# Designing a nanobody against a Corynebacterium MarR-family regulator

Target, a MarR-family DNA-binding transcriptional regulator (possibly one domain of it): MLLKRVRGARITRQLDLTFNESLVLSTIRDNPGITSGDIAEHLQSDKSTISRQLATLHTRGYVDKRKRDGNHRINDLALTSAGARALEQADDTWIRLTEAQLEGWTQREKDDFLALLRKFNAPR

Starting nanobody (VHH): QVQLVESGGGSVQAGGSLRLSCAASGNTFSINDMGWFRQAPGKEREGVAALMKIFGVTYYADSVKGRFTVSLDNAKNTVYLQMNSLKPEDTALYYCAAITEAMSGPTLNPEYYDYWGQGTQVTVSA

Structure prediction before any mutation:
Amino acid sequence: MLLKRVRGARITRQLDLTFNESLVLSTIRDNPGITSGDIAEHLQSDKSTISRQLATLHTRGYVDKRKRDGNHRINDLALTSAGARALEQADDTWIRLTEAQLEGWTQREKDDFLALLRKFNAPR
Amino acid sequence: QVQLVESGGGSVQAGGSLRLSCAASGNTFSINDMGWFRQAPGKEREGVAALMKIFGVTYYADSVKGRFTVSLDNAKNTVYLQMNSLKPEDTALYYCAAITEAMSGPTLNPEYYDYWGQGTQVTVSA
Repeated sequence: MLLKRVRGARITRQLDLTFNESLVLSTIRDNPGITSGDIAEHLQSDKSTISRQLATLHTRGYVDKRKRDGNHRINDLALTSAGARALEQADDTWIRLTEAQLEGWTQREKDDFLALLRKFNAPR
Repeated sequence: QVQLVESGGGSVQAGGSLRLSCAASGNTFSINDMGWFRQAPGKEREGVAALMKIFGVTYYADSVKGRFTVSLDNAKNTVYLQMNSLKPEDTALYYCAAITEAMSGPTLNPEYYDYWGQGTQVTVSA
């Protein structure tokens, strides 16, 4: 049985995660072994901002550091179980917001939006 | 800058209702989320209800679920807290607050709230 989704539905759990922090978590999830410097380049953000966000996420137990054999100066970043769950909550909230925003749109408008979004995200 | 002004507080007997209002002014376009907090004498401030302005997503503290409802009137830049079935334990100074940073979900963690009202007193007598 499909869960009924309702625009404006109450969320049963809070989420202490900014949008920018969720981008950092998703970057780590999608790029196993990524370093903080690589995250800054990937998100086109300065390194000090990324370092601050990673420190916050580490303190909250969302991100962990793992040492790579043969290179003790570089730590691979990984999501903890709590970090993965927080990101799943963020993704679910985003899905609900997107569905509510598109309510009342014609199929043509939805198709046009998706085409423009694909163009925006395409490699250059 | 954002200014928040609460109103609608007062005294009521247990079982009664009150509706609080929070009027936002200034750079209200920058507001992403609104929340209601309360602080009773000798207690720490606690979150009551949160509303993500886009799409009307809401979250409630367990102690008020089913009794309190947060809502938004975008035309007036005003958030409401409808408080029903009030209990003496609901007696507190109630604050409206706003988040200007984009969030990934609703939160009652006061650390995320950038702007705060002066508060409005709610007193519930037995």

The site is a target loop running through I11, Q14, D16 and T18, flanked by helical residues including F19, S22, R60 and L97. The binder's CDR3 follows this stretch, making backbone hydrogen bonds with target L15, L17 and F19, while CDR2 rests against target I11 and L97.

All structures and binding outcomes here come from computation, not experiment. Numbering is sequential along each chain, with no antibody scheme applied.

## Round 1: A102M + S104I

A102M + S104I leaves the modelled interaction about level with the start, which remains the running best. In CDR3, M102 adds contact with target F19 and W94. I104 trades serine's hydrogen bonds to target T18, F19 and S22 for broad, mostly nonpolar packing. Binder T58 also loses its backbone bond to target I11, so the changes may cancel.

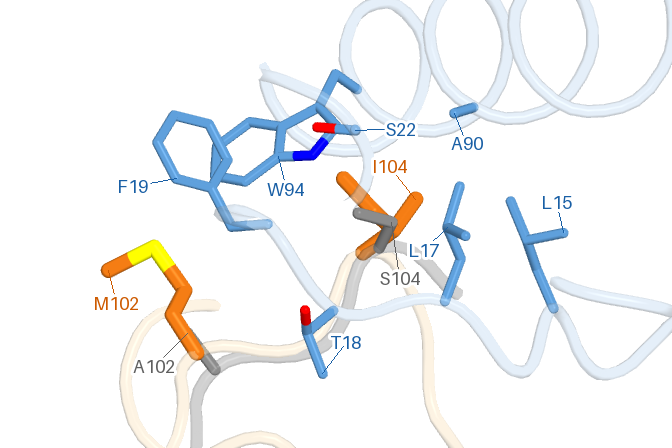
A102M + S104I near target F19, S22 and W94, with old side chains gray, new ones orange and target residues blue. Throughout, dashed lines are the polar contacts of just the one model drawn; the text goes by what most predictions agree on, which may be fewer bonds.

## Round 2: V57L

V57L gives a large predicted loss and is dropped. The CDR2 valine sits against target I11 and L97, and leucine keeps that hydrophobic character with a longer reach. The variant cannot be placed reliably on the target, so contacts do not explain the result.

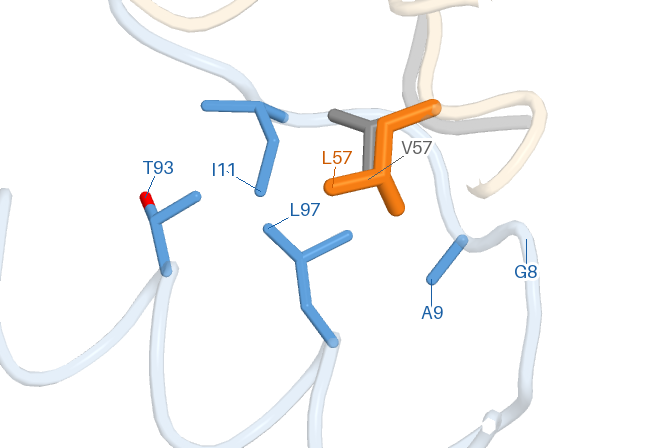
V57L overlaid on the earlier pose, near target A9, I11 and L97.

## Round 3: Y112R

With Y112R, the modelled interaction gets much weaker, and tyrosine stays. This CDR3 residue lies against target D16, T18 and R60, hydrogen bonding to R60 and the D16 backbone. No dependable pose emerges for arginine; losing the ring and bringing positive charge near target R60 may be costly in this background.

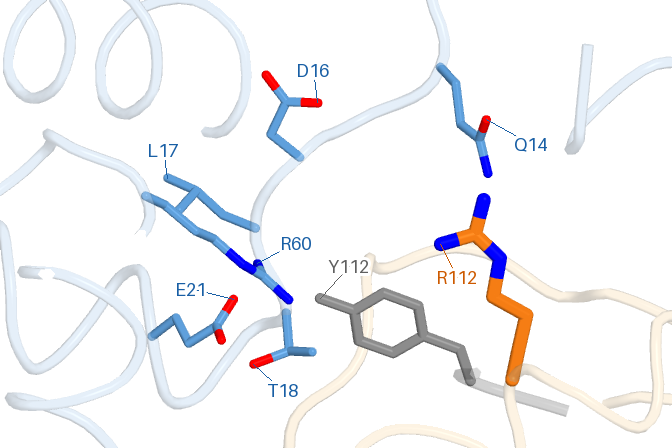
Y112R beside target D16, T18, E21 and R60.

## Round 4: S104V + G105H

S104V + G105H produces a predicted loss and is discarded. In CDR3, valine removes the serine hydroxyl, while histidine adds bulk where glycine only grazes target L15, L17 and T93. Lost hydrogen bonds, crowding or reduced flexibility could each contribute, but the variant's placement is uncertain.

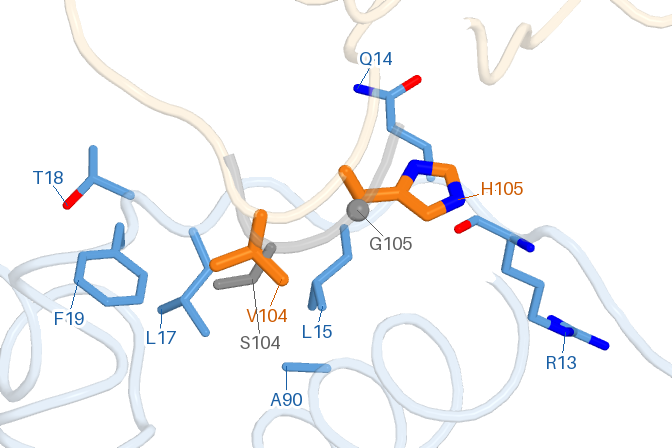
S104V + G105H near target L15, L17, T18 and F19.

## Round 5: F55W

F55W brings a predicted gain and becomes the running best. The CDR2 phenylalanine touches target L97 and Q101, whereas tryptophan touches target V6 and L97. Its larger ring may help by bridging hydrophobic residues from distant parts of the target chain, even though binder Y60 loses contact with target R10.

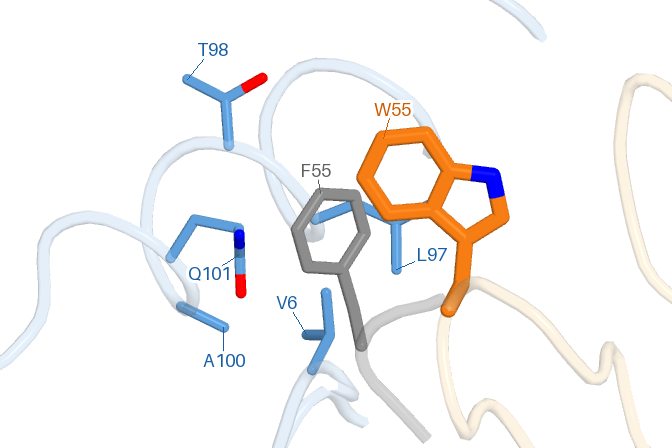
F55W among target V6, L97 and Q101.

## Round 6: S104I + Y112R

The modelled interaction gets stronger with S104I + Y112R, and both join F55W in the running best. I104 keeps the backbone bond to target L17 and exchanges serine's other hydrogen bonds for nonpolar contact with target L15, F19 and A90. R112 gives up tyrosine's contacts with target T18 and R60 but forms salt bridges to target D16 and E21, which may offset the nearby positive charge of R60.

Neither mutation can take sole credit. Y112R alone gives a large predicted loss in round 3, so its effect appears to depend on binder I104, W55 or both.

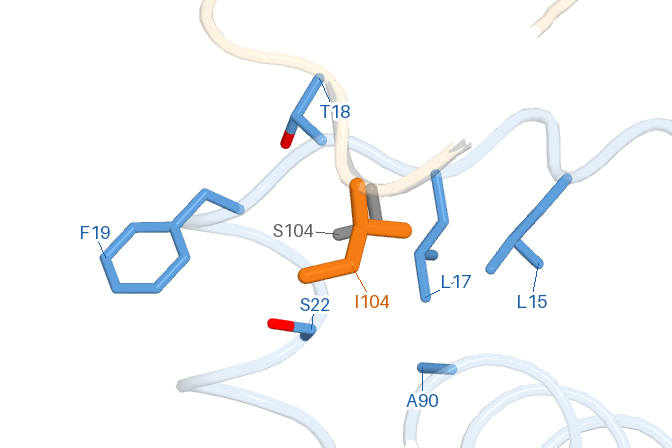
S104I surrounded by target L15, L17, F19 and A90.

## Round 7: M103Y + T107S

M103Y + T107S causes a large predicted loss and is not kept. In CDR3, M103 lies along target D16, L17 and T18, and T107 both touches and hydrogen bonds to D16. A rigid ring may fit worse than flexible methionine, or threonine's methyl group may matter. The variant has no reliable pose to distinguish these possibilities.

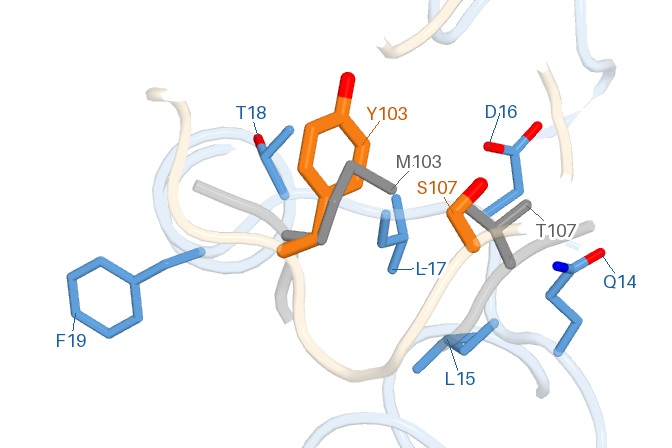
M103Y + T107S beside target Q14, D16, L17 and T18.

## Round 8: M103S

M103S makes the modelled interaction much weaker, so methionine is retained. Serine is probably too short to cover target D16, L17 and T18, and the binder's position becomes uncertain. A need for a long, flexible side chain here would also fit round 7.

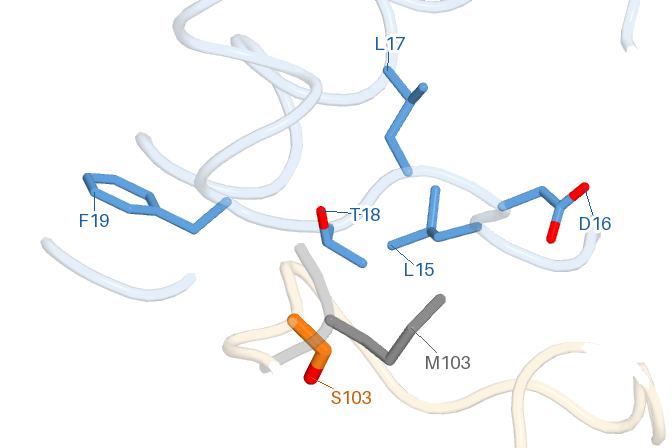
M103S next to target D16, L17 and T18.

## Round 9: T107A

A large predicted loss follows T107A, which is set aside. Alanine lacks the hydroxyl available to bond with target D16 and offers less surface against it. Both features of threonine may help anchor CDR3, although the variant yields no trustworthy structure to check.

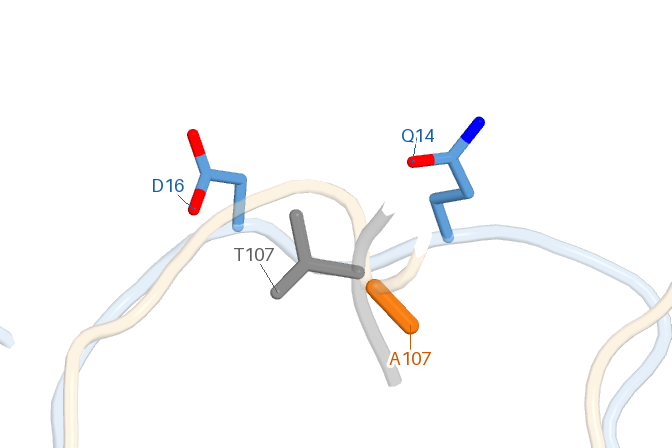
T107A superimposed on the earlier pose, with target Q14 and D16.

## Round 10: F29W + E101H

F29W + E101H weakens the modelled interaction sharply, leaving the running best unchanged. F29 in CDR1 has no consistent target contact, while E101 in CDR3 rests on target T18. Tryptophan might disturb the binder's own loops, or histidine might fit poorly beside T18. With no settled pose, the cause stays open.

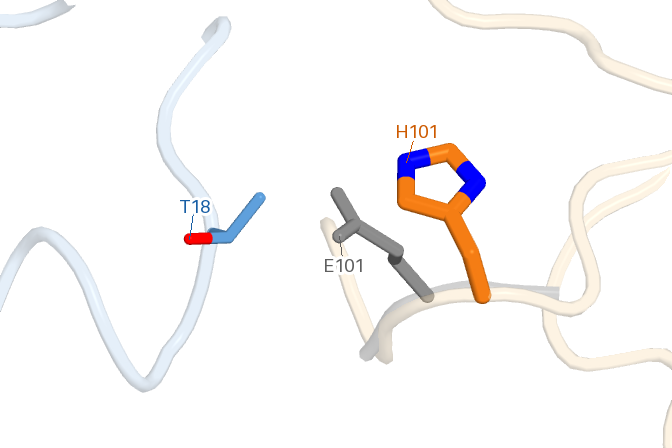
E101H overlaid on the earlier pose, beside target T18.

## Round 11: A102N + I104R

A102N + I104R is dropped after a large predicted loss. Binder A102 makes a backbone bond with target F19, and I104 nestles among target L15, L17, F19 and A90. A long, charged arginine plausibly suits that hydrophobic patch badly, but the variant cannot be positioned with confidence and asparagine may contribute.

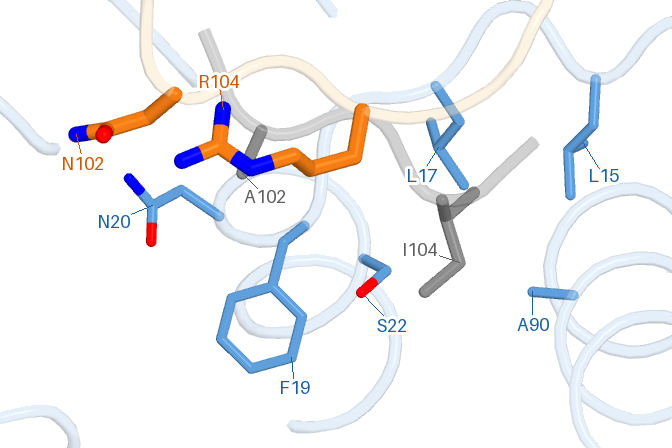
A102N + I104R placed on the earlier pose, near target L17, F19, N20 and A90.

## Round 12: W55F + I104Y

Under W55F + I104Y, the modelled interaction gets weaker, and neither mutation carries forward. Returning to phenylalanine removes the packing and backbone bond with target V6. Y104 adds contact with target T18, S22 and W94, including a hydrogen bond to S22. Either losing V6 or accommodating the bulky tyrosine could be responsible.

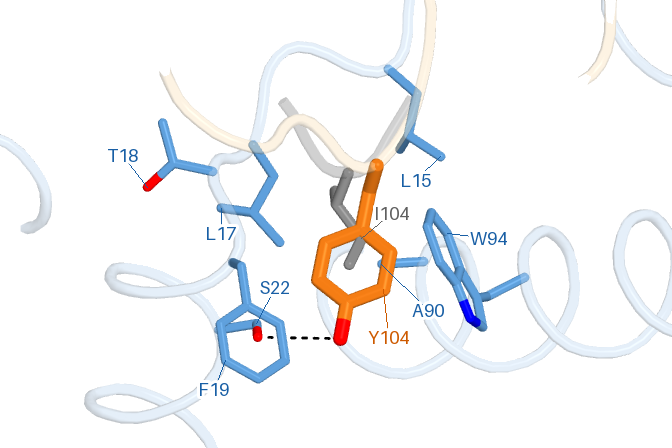
I104Y among target L17, F19, S22 and W94.

## Round 13: V57L

V57L gives a predicted gain and enters the running best. Valine at this stage touches only target I11, whereas leucine reaches target V6, A9, W94 and L97. Binder T58 gains backbone bonds to target A9 and I11, and W55 exchanges target L97 for L3, although I104 loses target L15 and A90.

The same mutation gives a large predicted loss in round 2. The mutations adopted since then may seat CDR2 so that the longer side chain fits.

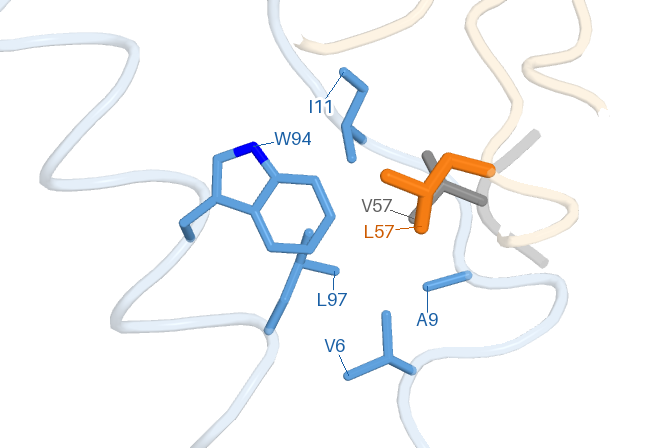
V57L among target V6, A9, I11, W94 and L97.

## Round 14: I104T + T107Y

I104T + T107Y results in a large predicted loss and is discarded. T104 offers less hydrophobic surface to target L17 and F19, while Y107 puts a large ring where threonine hydrogen bonds to target Q14 and D16. Either could unsettle CDR3, and no reliable arrangement is found.

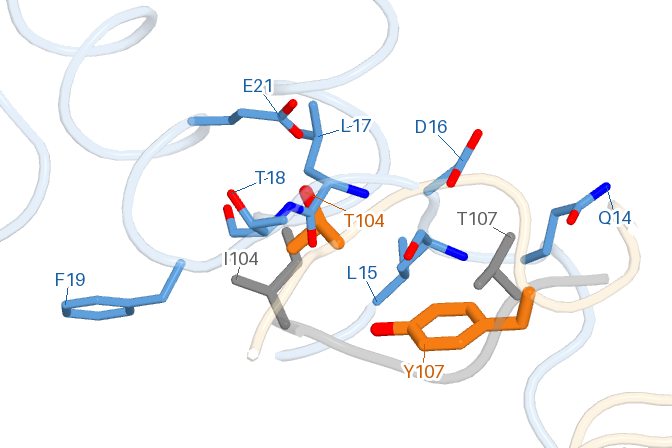
I104T + T107Y overlaid on the earlier pose, with target Q14, D16, L17 and F19.

## Round 15: I104Y

With I104Y alone, the modelled interaction gets much weaker, so isoleucine stays. Tyrosine preserves the local contacts and adds packing against target A90 and W94. In CDR2, however, W55 trades target L3 for L97 and Q101, and L57 trades target V6 and W94 for I11. The ring may shift CDR2 into a poorer fit, though the contacts do not clearly explain so large an effect.

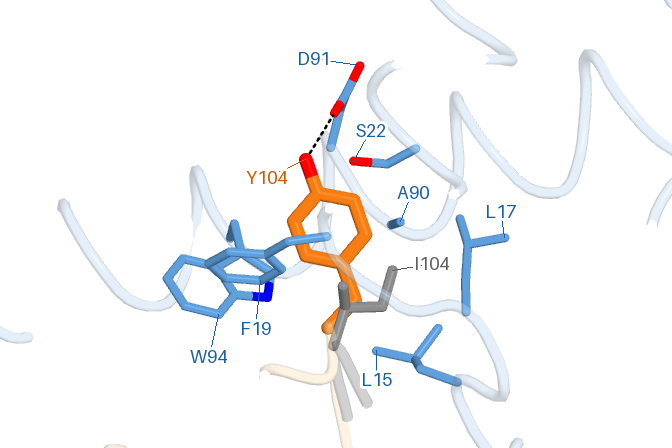
I104Y near target F19, S22, A90 and W94.

## Round 16: T107I + R112H

T107I + R112H leads to a large predicted loss and is not adopted. Isoleucine's side chain cannot hydrogen bond to target Q14 or D16. Histidine, shorter than arginine and mostly neutral, is unlikely to keep the salt bridges to target D16 and E21. Both explanations are tentative, since the pose is unresolved.

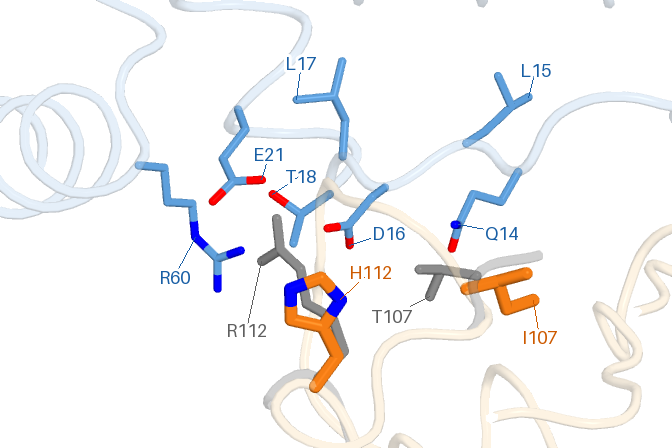
T107I + R112H superimposed on the earlier pose, near target Q14, D16, E21 and R60.

## The overall best design

The overall best is the round 13 design, carrying F55W + V57L + S104I + Y112R. Its modelled interaction is much stronger than that of the start, with moderate confidence in the predicted interface.

Final sequence: QVQLVESGGGSVQAGGSLRLSCAASGNTFSINDMGWFRQAPGKEREGVAALMKIWGLTYYADSVKGRFTVSLDNAKNTVYLQMNSLKPEDTALYYCAAITEAMIGPTLNPERYDYWGQGTQVTVSA

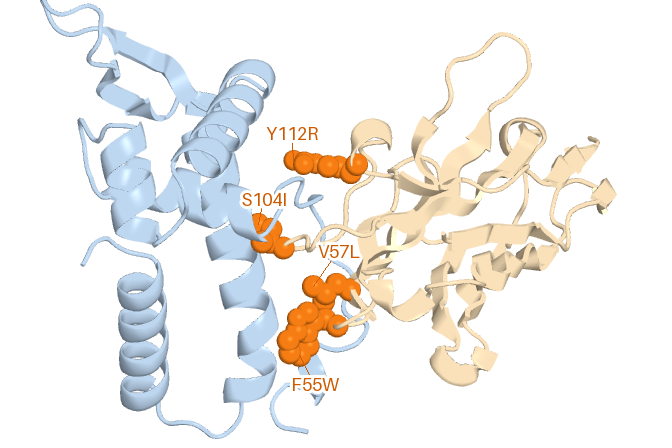
The final complex, with the target pale blue, the binder pale orange and side chains that differ from the start as orange spheres.

## What this target wants from a binder

The predictions favor a binder that pairs with the target's backbone from G8 to F19 and covers the hydrophobic surfaces alongside. In CDR2, that means a large aromatic W55 and an aliphatic L57 against target V6 and W94.

In CDR3, they favor flexible M103 along target D16 to T18, and small, hydroxyl-bearing T107 at target Q14 and D16. Branched, nonpolar I104 against target L17 and F19 is favored together with positively charged R112 at target D16 and E21.

The predictions argue against shrinking binder 103 to serine or 107 to alanine, and against tyrosine at 104 despite its extra contacts. Arginine at 104 and histidine at 105 look unfavorable too, but appear only alongside other mutations. Binder L57 and R112 each give a large predicted loss when placed alone in the starting nanobody, so they are favored only in combination with other retained mutations.